Target, a copper-binding protein from Sphingomonadales (possibly one domain of it): MRSLSLAVCGLLLAGPGFAQSPNWLNARTIEIDMKNFAFVPATITLQRGVPYRLRFVNTAGGGHNFVAKAFFQQASIAPASRSTINKGEVDLGGGESGDVRLVVNRIGTYDVHCSHFMHSIFGMKGKIVVR

Starting design, a 94-residue minibinder: QIIRIFRRFRNPRRFRRLIRKMARYGEKFKNLPKNFKGDKDAKEFKKLFKEMMKDIYEFVKENDNMTPEMKKEIRDFMKDLPEFVKELIKKLRD

The site centres on a target loop carrying His116, Phe117 and Met118, along with helical Ile121 and Phe122 and a second loop bearing Asn36 and Phe37. The binder meets this largely hydrophobic surface mainly with helices 2 and 4. All structures and outcomes here are computed predictions, and real binding may differ.

Each mutant is compared with the parent sequence, the best design so far. Edited residues belong to the binder, and the partners they touch belong to the target.

## Mutant 1

The edits are p.Phe29Leu + p.Glu73Ser + p.Ile74Glu. Phe29 rests on Phe122 and Ile74 on Phe117, while Glu73 lies against His116 and hydrogen-bonds to it and to the Phe117 backbone. The mutant ranks far lower, with no reliable binding pose. Serine's short reach and a charge beside Phe117 are both plausible causes.

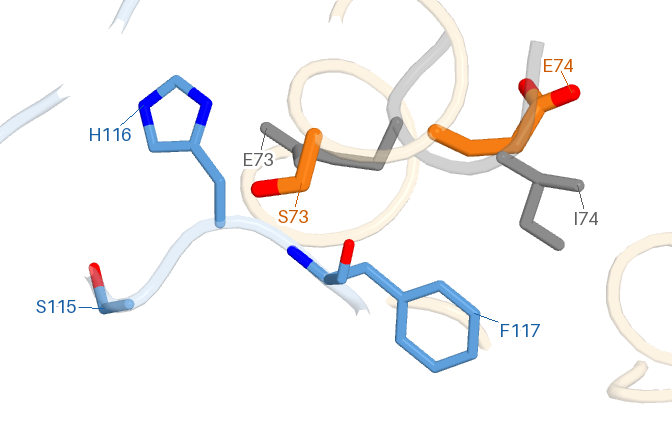
Binder edits p.Glu73Ser + p.Ile74Glu near Ser115, His116 and Phe117, with old side chains gray, new ones orange and target residues blue. These views use one predicted model apiece and draw its polar contacts as dashes; a bond that most other predictions lack is treated as absent in the text.

## Mutant 2

Here p.Ile74His alone replaces a helix 4 contact with Phe117. Binding is predicted to weaken greatly, and the pose becomes uncertain. A polar, flat imidazole probably substitutes poorly for a branched hydrocarbon here.

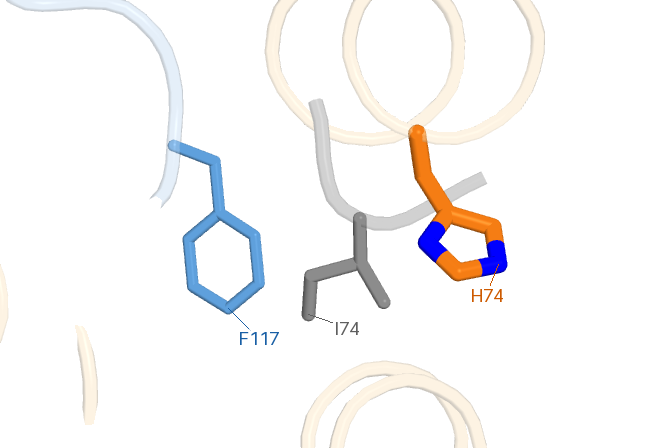
Edit p.Ile74His beside target Phe117.

## Mutant 3

In p.Leu18Phe + p.Phe29Met + p.Phe77Tyr, Leu18 originally grazes Phe117, Phe29 meets Phe122, and Phe77 nestles among Phe37, Phe117, Met118 and Phe122. The modelled interaction gets much weaker. No trustworthy pose remains; burying a hydroxyl at 77 may be costly, but the other edits could contribute.

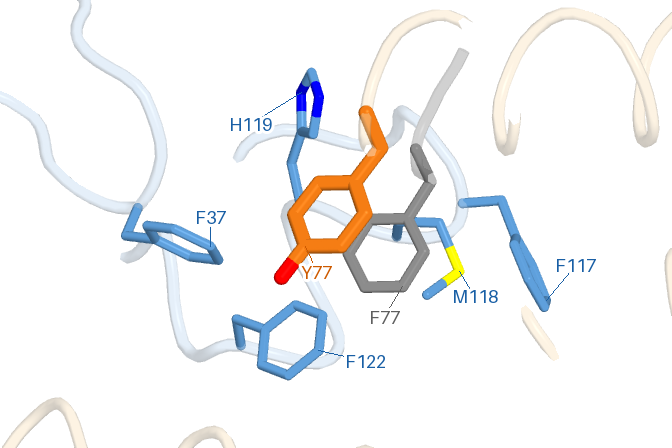
Edit p.Phe77Tyr among target Phe37, Phe117, Met118, His119 and Phe122.

## Mutant 4

Next comes p.Arg4Tyr + p.Phe6Asp + p.Met52Phe. In helix 1, Arg4 brushes Glu89 and Phe6 leans on Phe117; Met52, in helix 3, touches Phe122. The ranking hardly moves.

Phe52 reaches Met118 as well as Phe122, while Tyr4 and Asp6 make no lasting contact. Binder Gln1 leaves target His113, Glu73 loses its His116 hydrogen bond, and Asp80 leaves Phe37. Gains may offset losses.

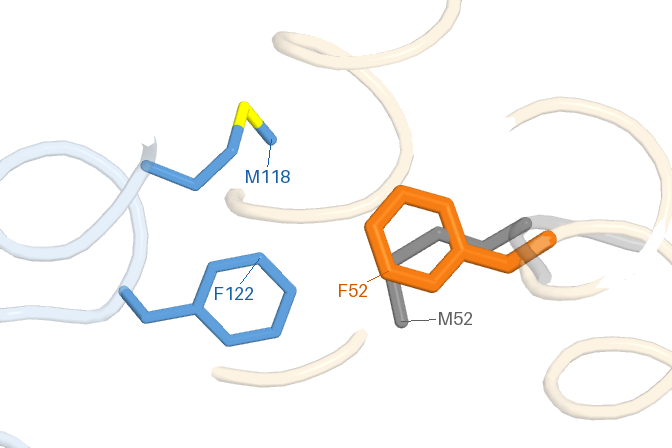
Edit p.Met52Phe beside target Met118 and Phe122.

## Mutant 5

With p.Gly26Val + p.Glu73Ile + p.Phe77Ile, a glycine lacking steady contacts changes along with the partner of His116 and the central ring. This mutant is predicted to bind far more weakly and cannot be placed with confidence. Isoleucine can supply neither glutamate's side-chain hydrogen bonds nor phenylalanine's broad face, which may explain the drop.

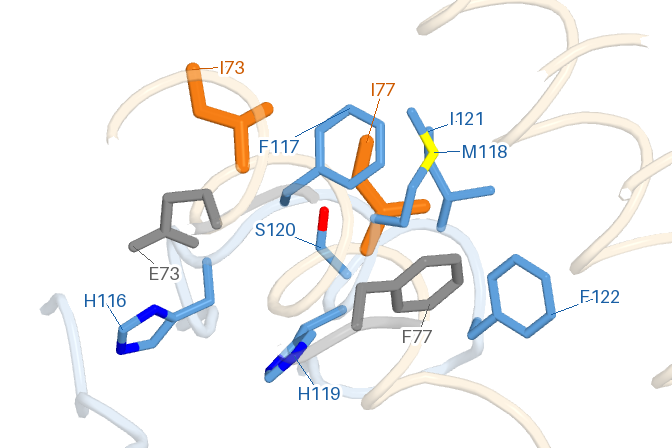
Edits p.Phe77Ile + p.Glu73Ile overlaid on the parent's pose, near target His116 through Phe122.

## Mutant 6

The set p.Leu18Met + p.Ile19Leu + p.Phe77Lys alters a light touch on Phe117, a contact with Met118 and the central ring. It ranks much lower, without a dependable pose. Lysine's charge among hydrophobic side chains is the likeliest cause, though it is not tested alone.

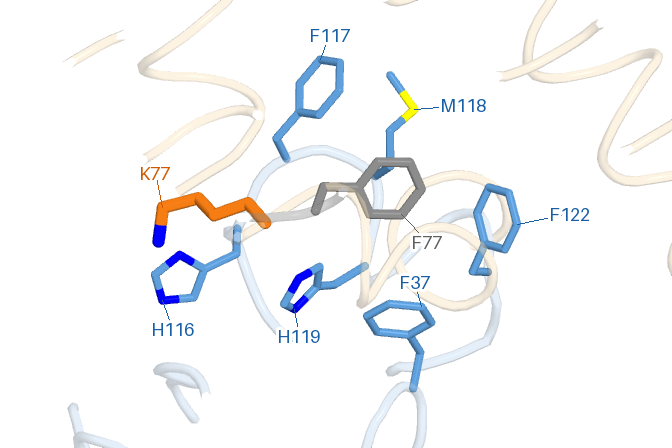
Edit p.Phe77Lys overlaid on the parent's pose, among target Phe37, His116, Phe117, Met118, His119 and Phe122.

## Mutant 7

The single edit p.Ala23Thr enlarges a helix 2 residue that just reaches Ile121. Predicted binding is essentially unchanged. Threonine touches Ile121 just as lightly, suggesting some spare room at this edge.

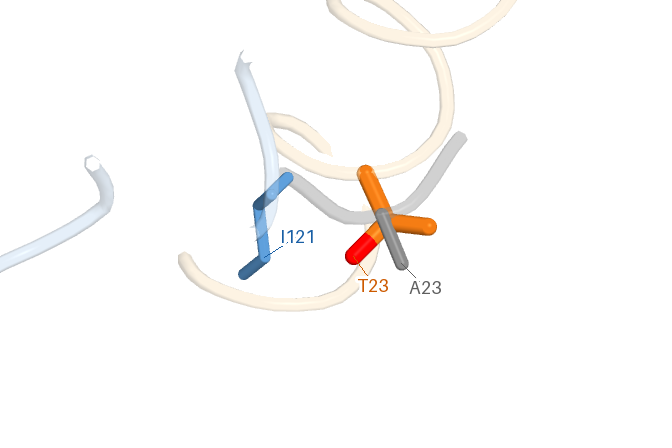
Edit p.Ala23Thr beside target Ile121.

## Mutant 8

In p.Ile2Val + p.Phe6Met + p.Phe77Met, Ile2 has no regular partner, whereas both phenylalanines contact Phe117. The modelled interaction weakens sharply, leaving the pose unresolved. Since mutant 4 tolerates losing Phe6, suspicion falls on position 77, where hydrophobicity without a ring may be insufficient.

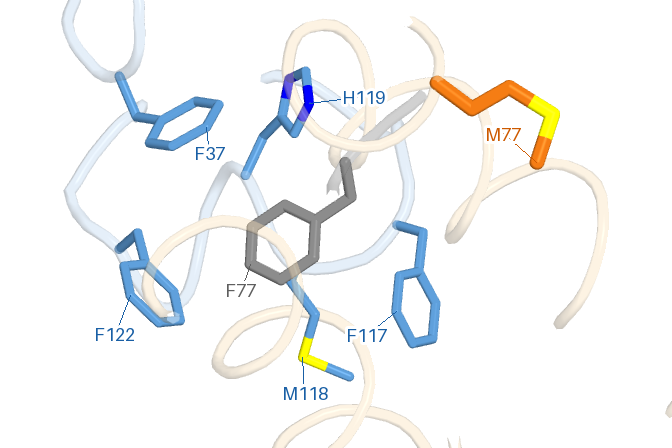
Edit p.Phe77Met overlaid on the parent's pose, among target Phe37, Phe117, Met118, His119 and Phe122.

## Mutant 9

On its own, p.Glu73His replaces the residue that hydrogen-bonds to His116 and the Phe117 backbone. It is predicted to weaken binding, and no clear pose emerges. Histidine can form hydrogen bonds, but its ring probably presents them in an unsuitable geometry.

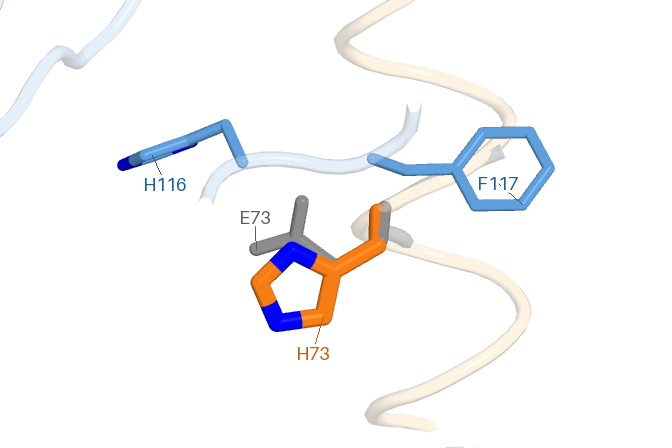
Edit p.Glu73His beside target His116 and Phe117.

## Mutant 10

The edits are p.Asp64Pro + p.Pro68Gly + p.Phe84Tyr. Of the old residues, only Phe84 steadily engages the target, at Phe37 and Phe122. The mutant ranks about level with the parent sequence. Tyr84 keeps both partners, apparently with room for its hydroxyl, and the other two positions stay out of the interface.

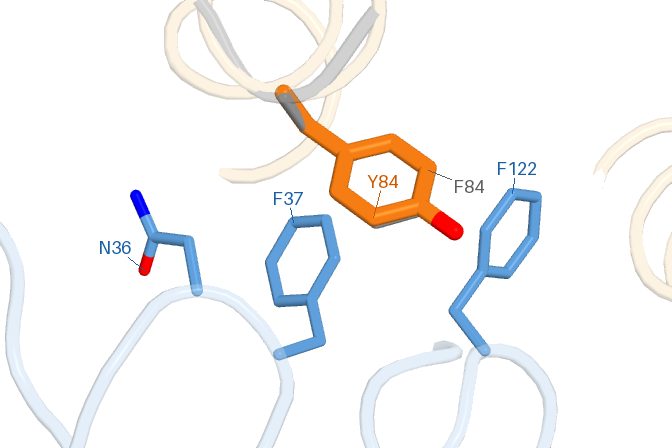
Edit p.Phe84Tyr near target Asn36, Phe37 and Phe122.

## Mutant 11

In p.Ala23Gly + p.Glu73Gln + p.Asp80Gln, the old residues skim Ile121, engage His116 and Phe117, and lie against Asn36 and Phe37, respectively. The modelled interaction stays about as strong.

Gly23 still skims Ile121. Gln73 keeps only the Phe117 backbone hydrogen bond, while Gln80 retains its partners and adds a hydrogen bond to His119. Binder Gln1 and Phe6 lose their contacts. Glutamine's resemblance to glutamate may explain why position 73 accepts it.

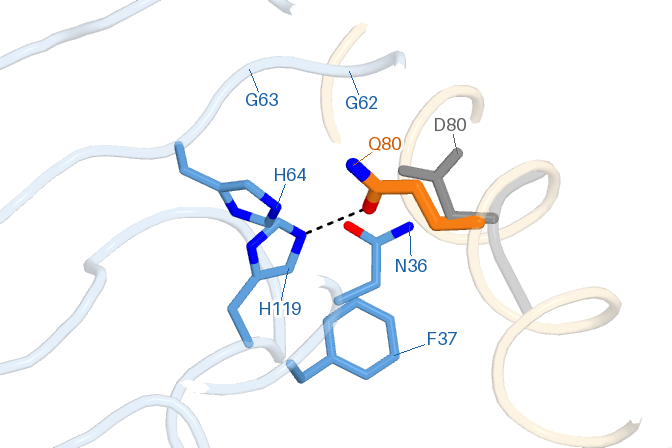
Edit p.Asp80Gln near target Asn36, Phe37, Gly62, Gly63, His64 and His119.

## Mutant 12

Helix 4 receives p.Glu73Phe + p.Ile74Val + p.Phe84Met, changing its contacts with His116, Phe117, Phe37 and Phe122. Much weaker binding is predicted, with no credible pose. Lost hydrogen bonds, a shorter side chain at 74 and a missing ring at 84 could each contribute.

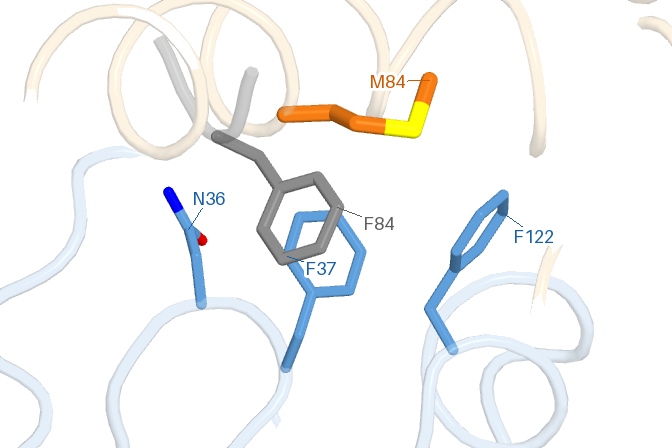
Edit p.Phe84Met near target Asn36, Phe37 and Phe122.

## Mutant 13

With p.Ile2Val + p.Phe29Leu + p.Phe77Leu, the non-contacting Ile2 changes alongside two rings that touch Phe122. The mutant ranks lower and its placement is uncertain. Leucine preserves hydrophobicity but presumably covers less of the aromatic patch.

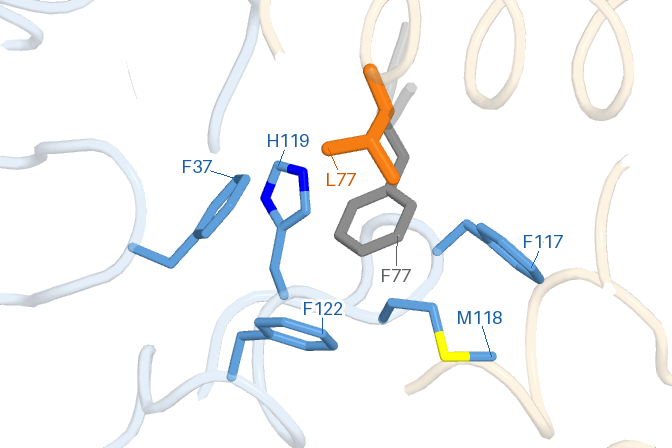
Edit p.Phe77Leu overlaid on the parent's pose, among target Phe37, Phe117, Met118, His119 and Phe122.

## Mutant 14

In p.Lys30Thr + p.Ile74Asn + p.Phe77Leu, Lys30 originally brushes Ile121, and the other two press on Phe117. The modelled interaction gets far weaker, with no settled pose. The drop exceeds that of mutant 13, which shares Leu77, consistent with position 74 disfavoring polar residues.

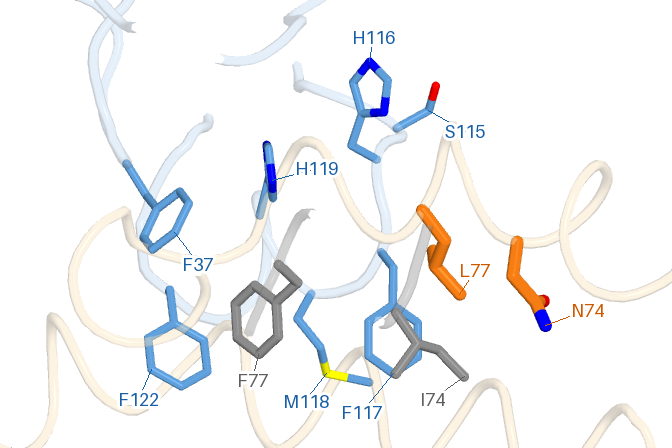
Edits p.Phe77Leu + p.Ile74Asn overlaid on the parent's pose, near target Phe37, Ser115 through His119, and Phe122.

## Mutant 15

The combination p.Gln1Tyr + p.Ala23Val + p.Phe84Ile changes the terminal contact with His113, the light touch on Ile121, and the ring against Phe37 and Phe122. It is predicted to bind more weakly, and the pose is doubtful. Position 23 accepts similarly shaped threonine, so the lost ring or bulkier terminus seems more likely responsible.

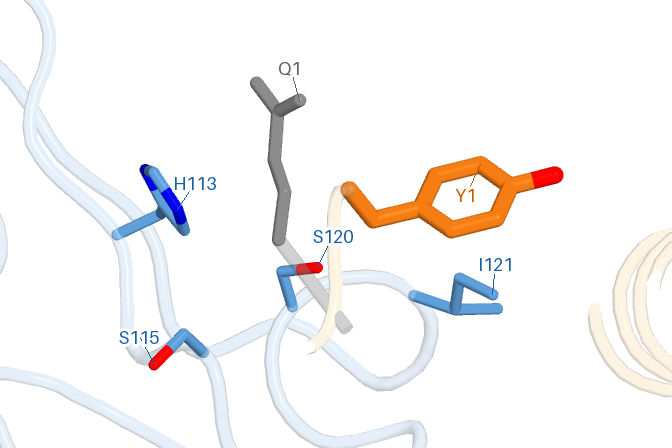
Edit p.Gln1Tyr near target His113, Ser115, Ser120 and Ile121.

## Mutant 16

Now consider p.Ile5Phe + p.Leu81Ile + p.Phe84Tyr. Ile5 lacks a steady partner, Leu81 only grazes Phe37 and Phe122, and Phe84 rests on both. This mutant ranks higher and becomes the parent sequence, carrying all three edits forward.

Ile81 packs properly against both rings, Tyr84 adds Asn36, and Phe5 makes no stable contact. Tyr84 brings no gain in mutant 10, so a better fit at 81 is an attractive but unproven explanation.

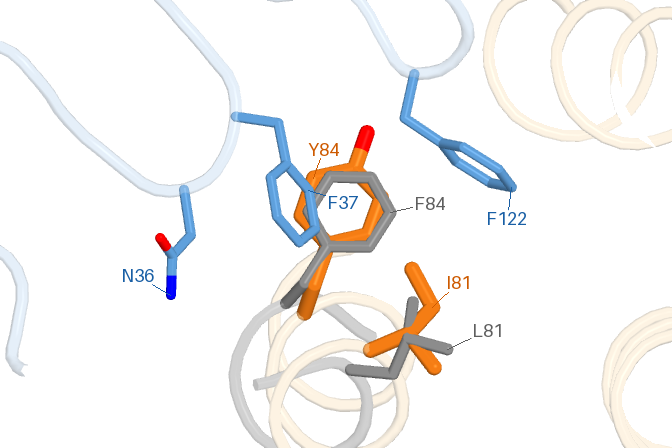
Edits p.Phe84Tyr + p.Leu81Ile near target Asn36, Phe37 and Phe122.

## Mutant 17

Alone, p.Leu18Phe enlarges a helix 2 residue that scarcely reaches Phe117. The modelled interaction gets weaker. Phe18 does pack against Phe117, but binder Ile3 loses a contact it has with target Ser115 in this parent. The larger ring may shift the binder, so an added contact need not help overall.

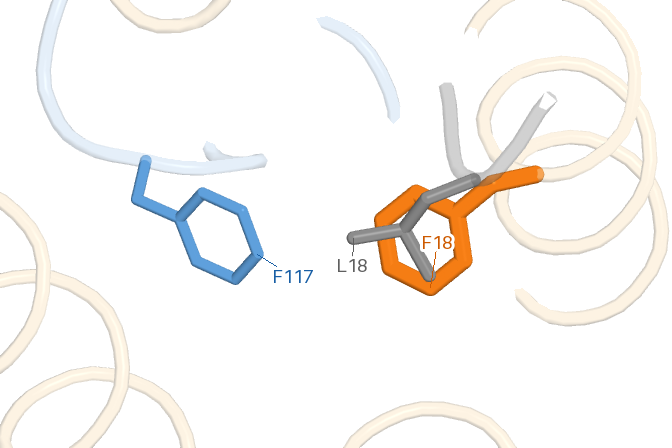
Edit p.Leu18Phe beside target Phe117.

## Mutant 18

In p.Gln1Asp + p.Lys43Arg + p.Glu73Gln, Gln1 starts against His113, Lys43 has no steady partner, and Glu73 engages His116 and the Phe117 backbone. Together they are predicted to strengthen binding, and all three enter the parent sequence.

Asp1 trades His113 for a hydrogen bond to Ser120 through its backbone, and Arg43 remains uninvolved. Gln73 keeps the His116 packing and Phe117 bond but loses the His116 hydrogen bond; binder Ile3 leaves Ser115. A negative charge at 73 seems dispensable, though no single edit can take the credit.

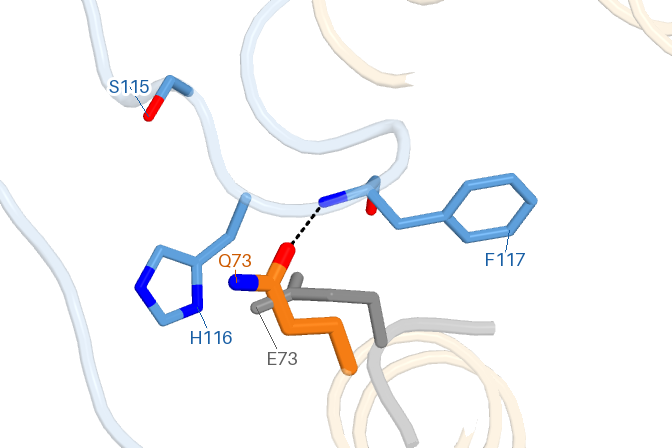
Edit p.Glu73Gln near target Ser115, His116 and Phe117.

## Mutant 19

The edit p.Gly26Asn adds a side chain in helix 2, where glycine now lightly touches Ile121. The mutant is predicted to bind more tightly, and the edit is kept.

Asn26 packs on Phe122. Binder Phe15 and Leu18 gain contacts with target Met118, and Leu18 settles against Phe117. Meanwhile, binder Phe5 loses a Phe117 contact present in the latest parent, and Met52 leaves Phe122. Filling the space at 26 appears to reseat helix 2.

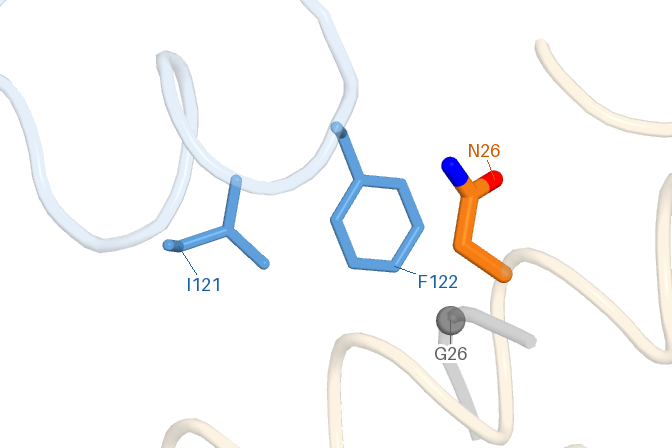
Edit p.Gly26Asn near target Ile121 and Phe122, with the old binder overlaid on the new pose.

## What the predictions favor

Mutant 19 is the best design overall, ranking far above the start with a confidently modelled interface. It carries p.Gln1Asp + p.Ile5Phe + p.Gly26Asn + p.Lys43Arg + p.Glu73Gln + p.Leu81Ile + p.Phe84Tyr.

Final sequence: DIIRFFRRFRNPRRFRRLIRKMARYNEKFKNLPKNFKGDKDAREFKKLFKEMMKDIYEFVKENDNMTPEMKKQIRDFMKDIPEYVKELIKKLRD

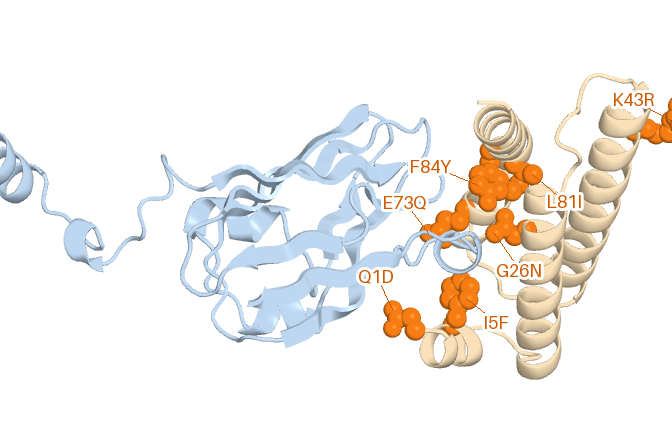
The final complex, with the target pale blue, the binder pale orange and side chains differing from the start as orange spheres.

The predictions favor hydrophobic coverage of target Phe37, Phe117, Met118 and Phe122. On binder helix 4, Phe77 is central: every mutant replacing it ranks lower, although all carry other edits. Around it, they favor Ile74 against Phe117, and Ile81 with an aromatic residue at 84 against Phe37 and Phe122. The edges suit polar residues: glutamine or glutamate at 73 to reach the Phe117 backbone, and aspartate or glutamine at 80 beside Asn36.

On helix 2, binder Phe15, Leu18, Ile19 and Met22 cover Met118, while Asn26 and Phe29 meet Phe122. The predictions argue against polar residues at 74, histidine or hydrophobic residues at 73, phenylalanine at 18, and giving up the rings at 29, 77 or 84, with the firmest evidence coming from the single edits at 18, 73 and 74.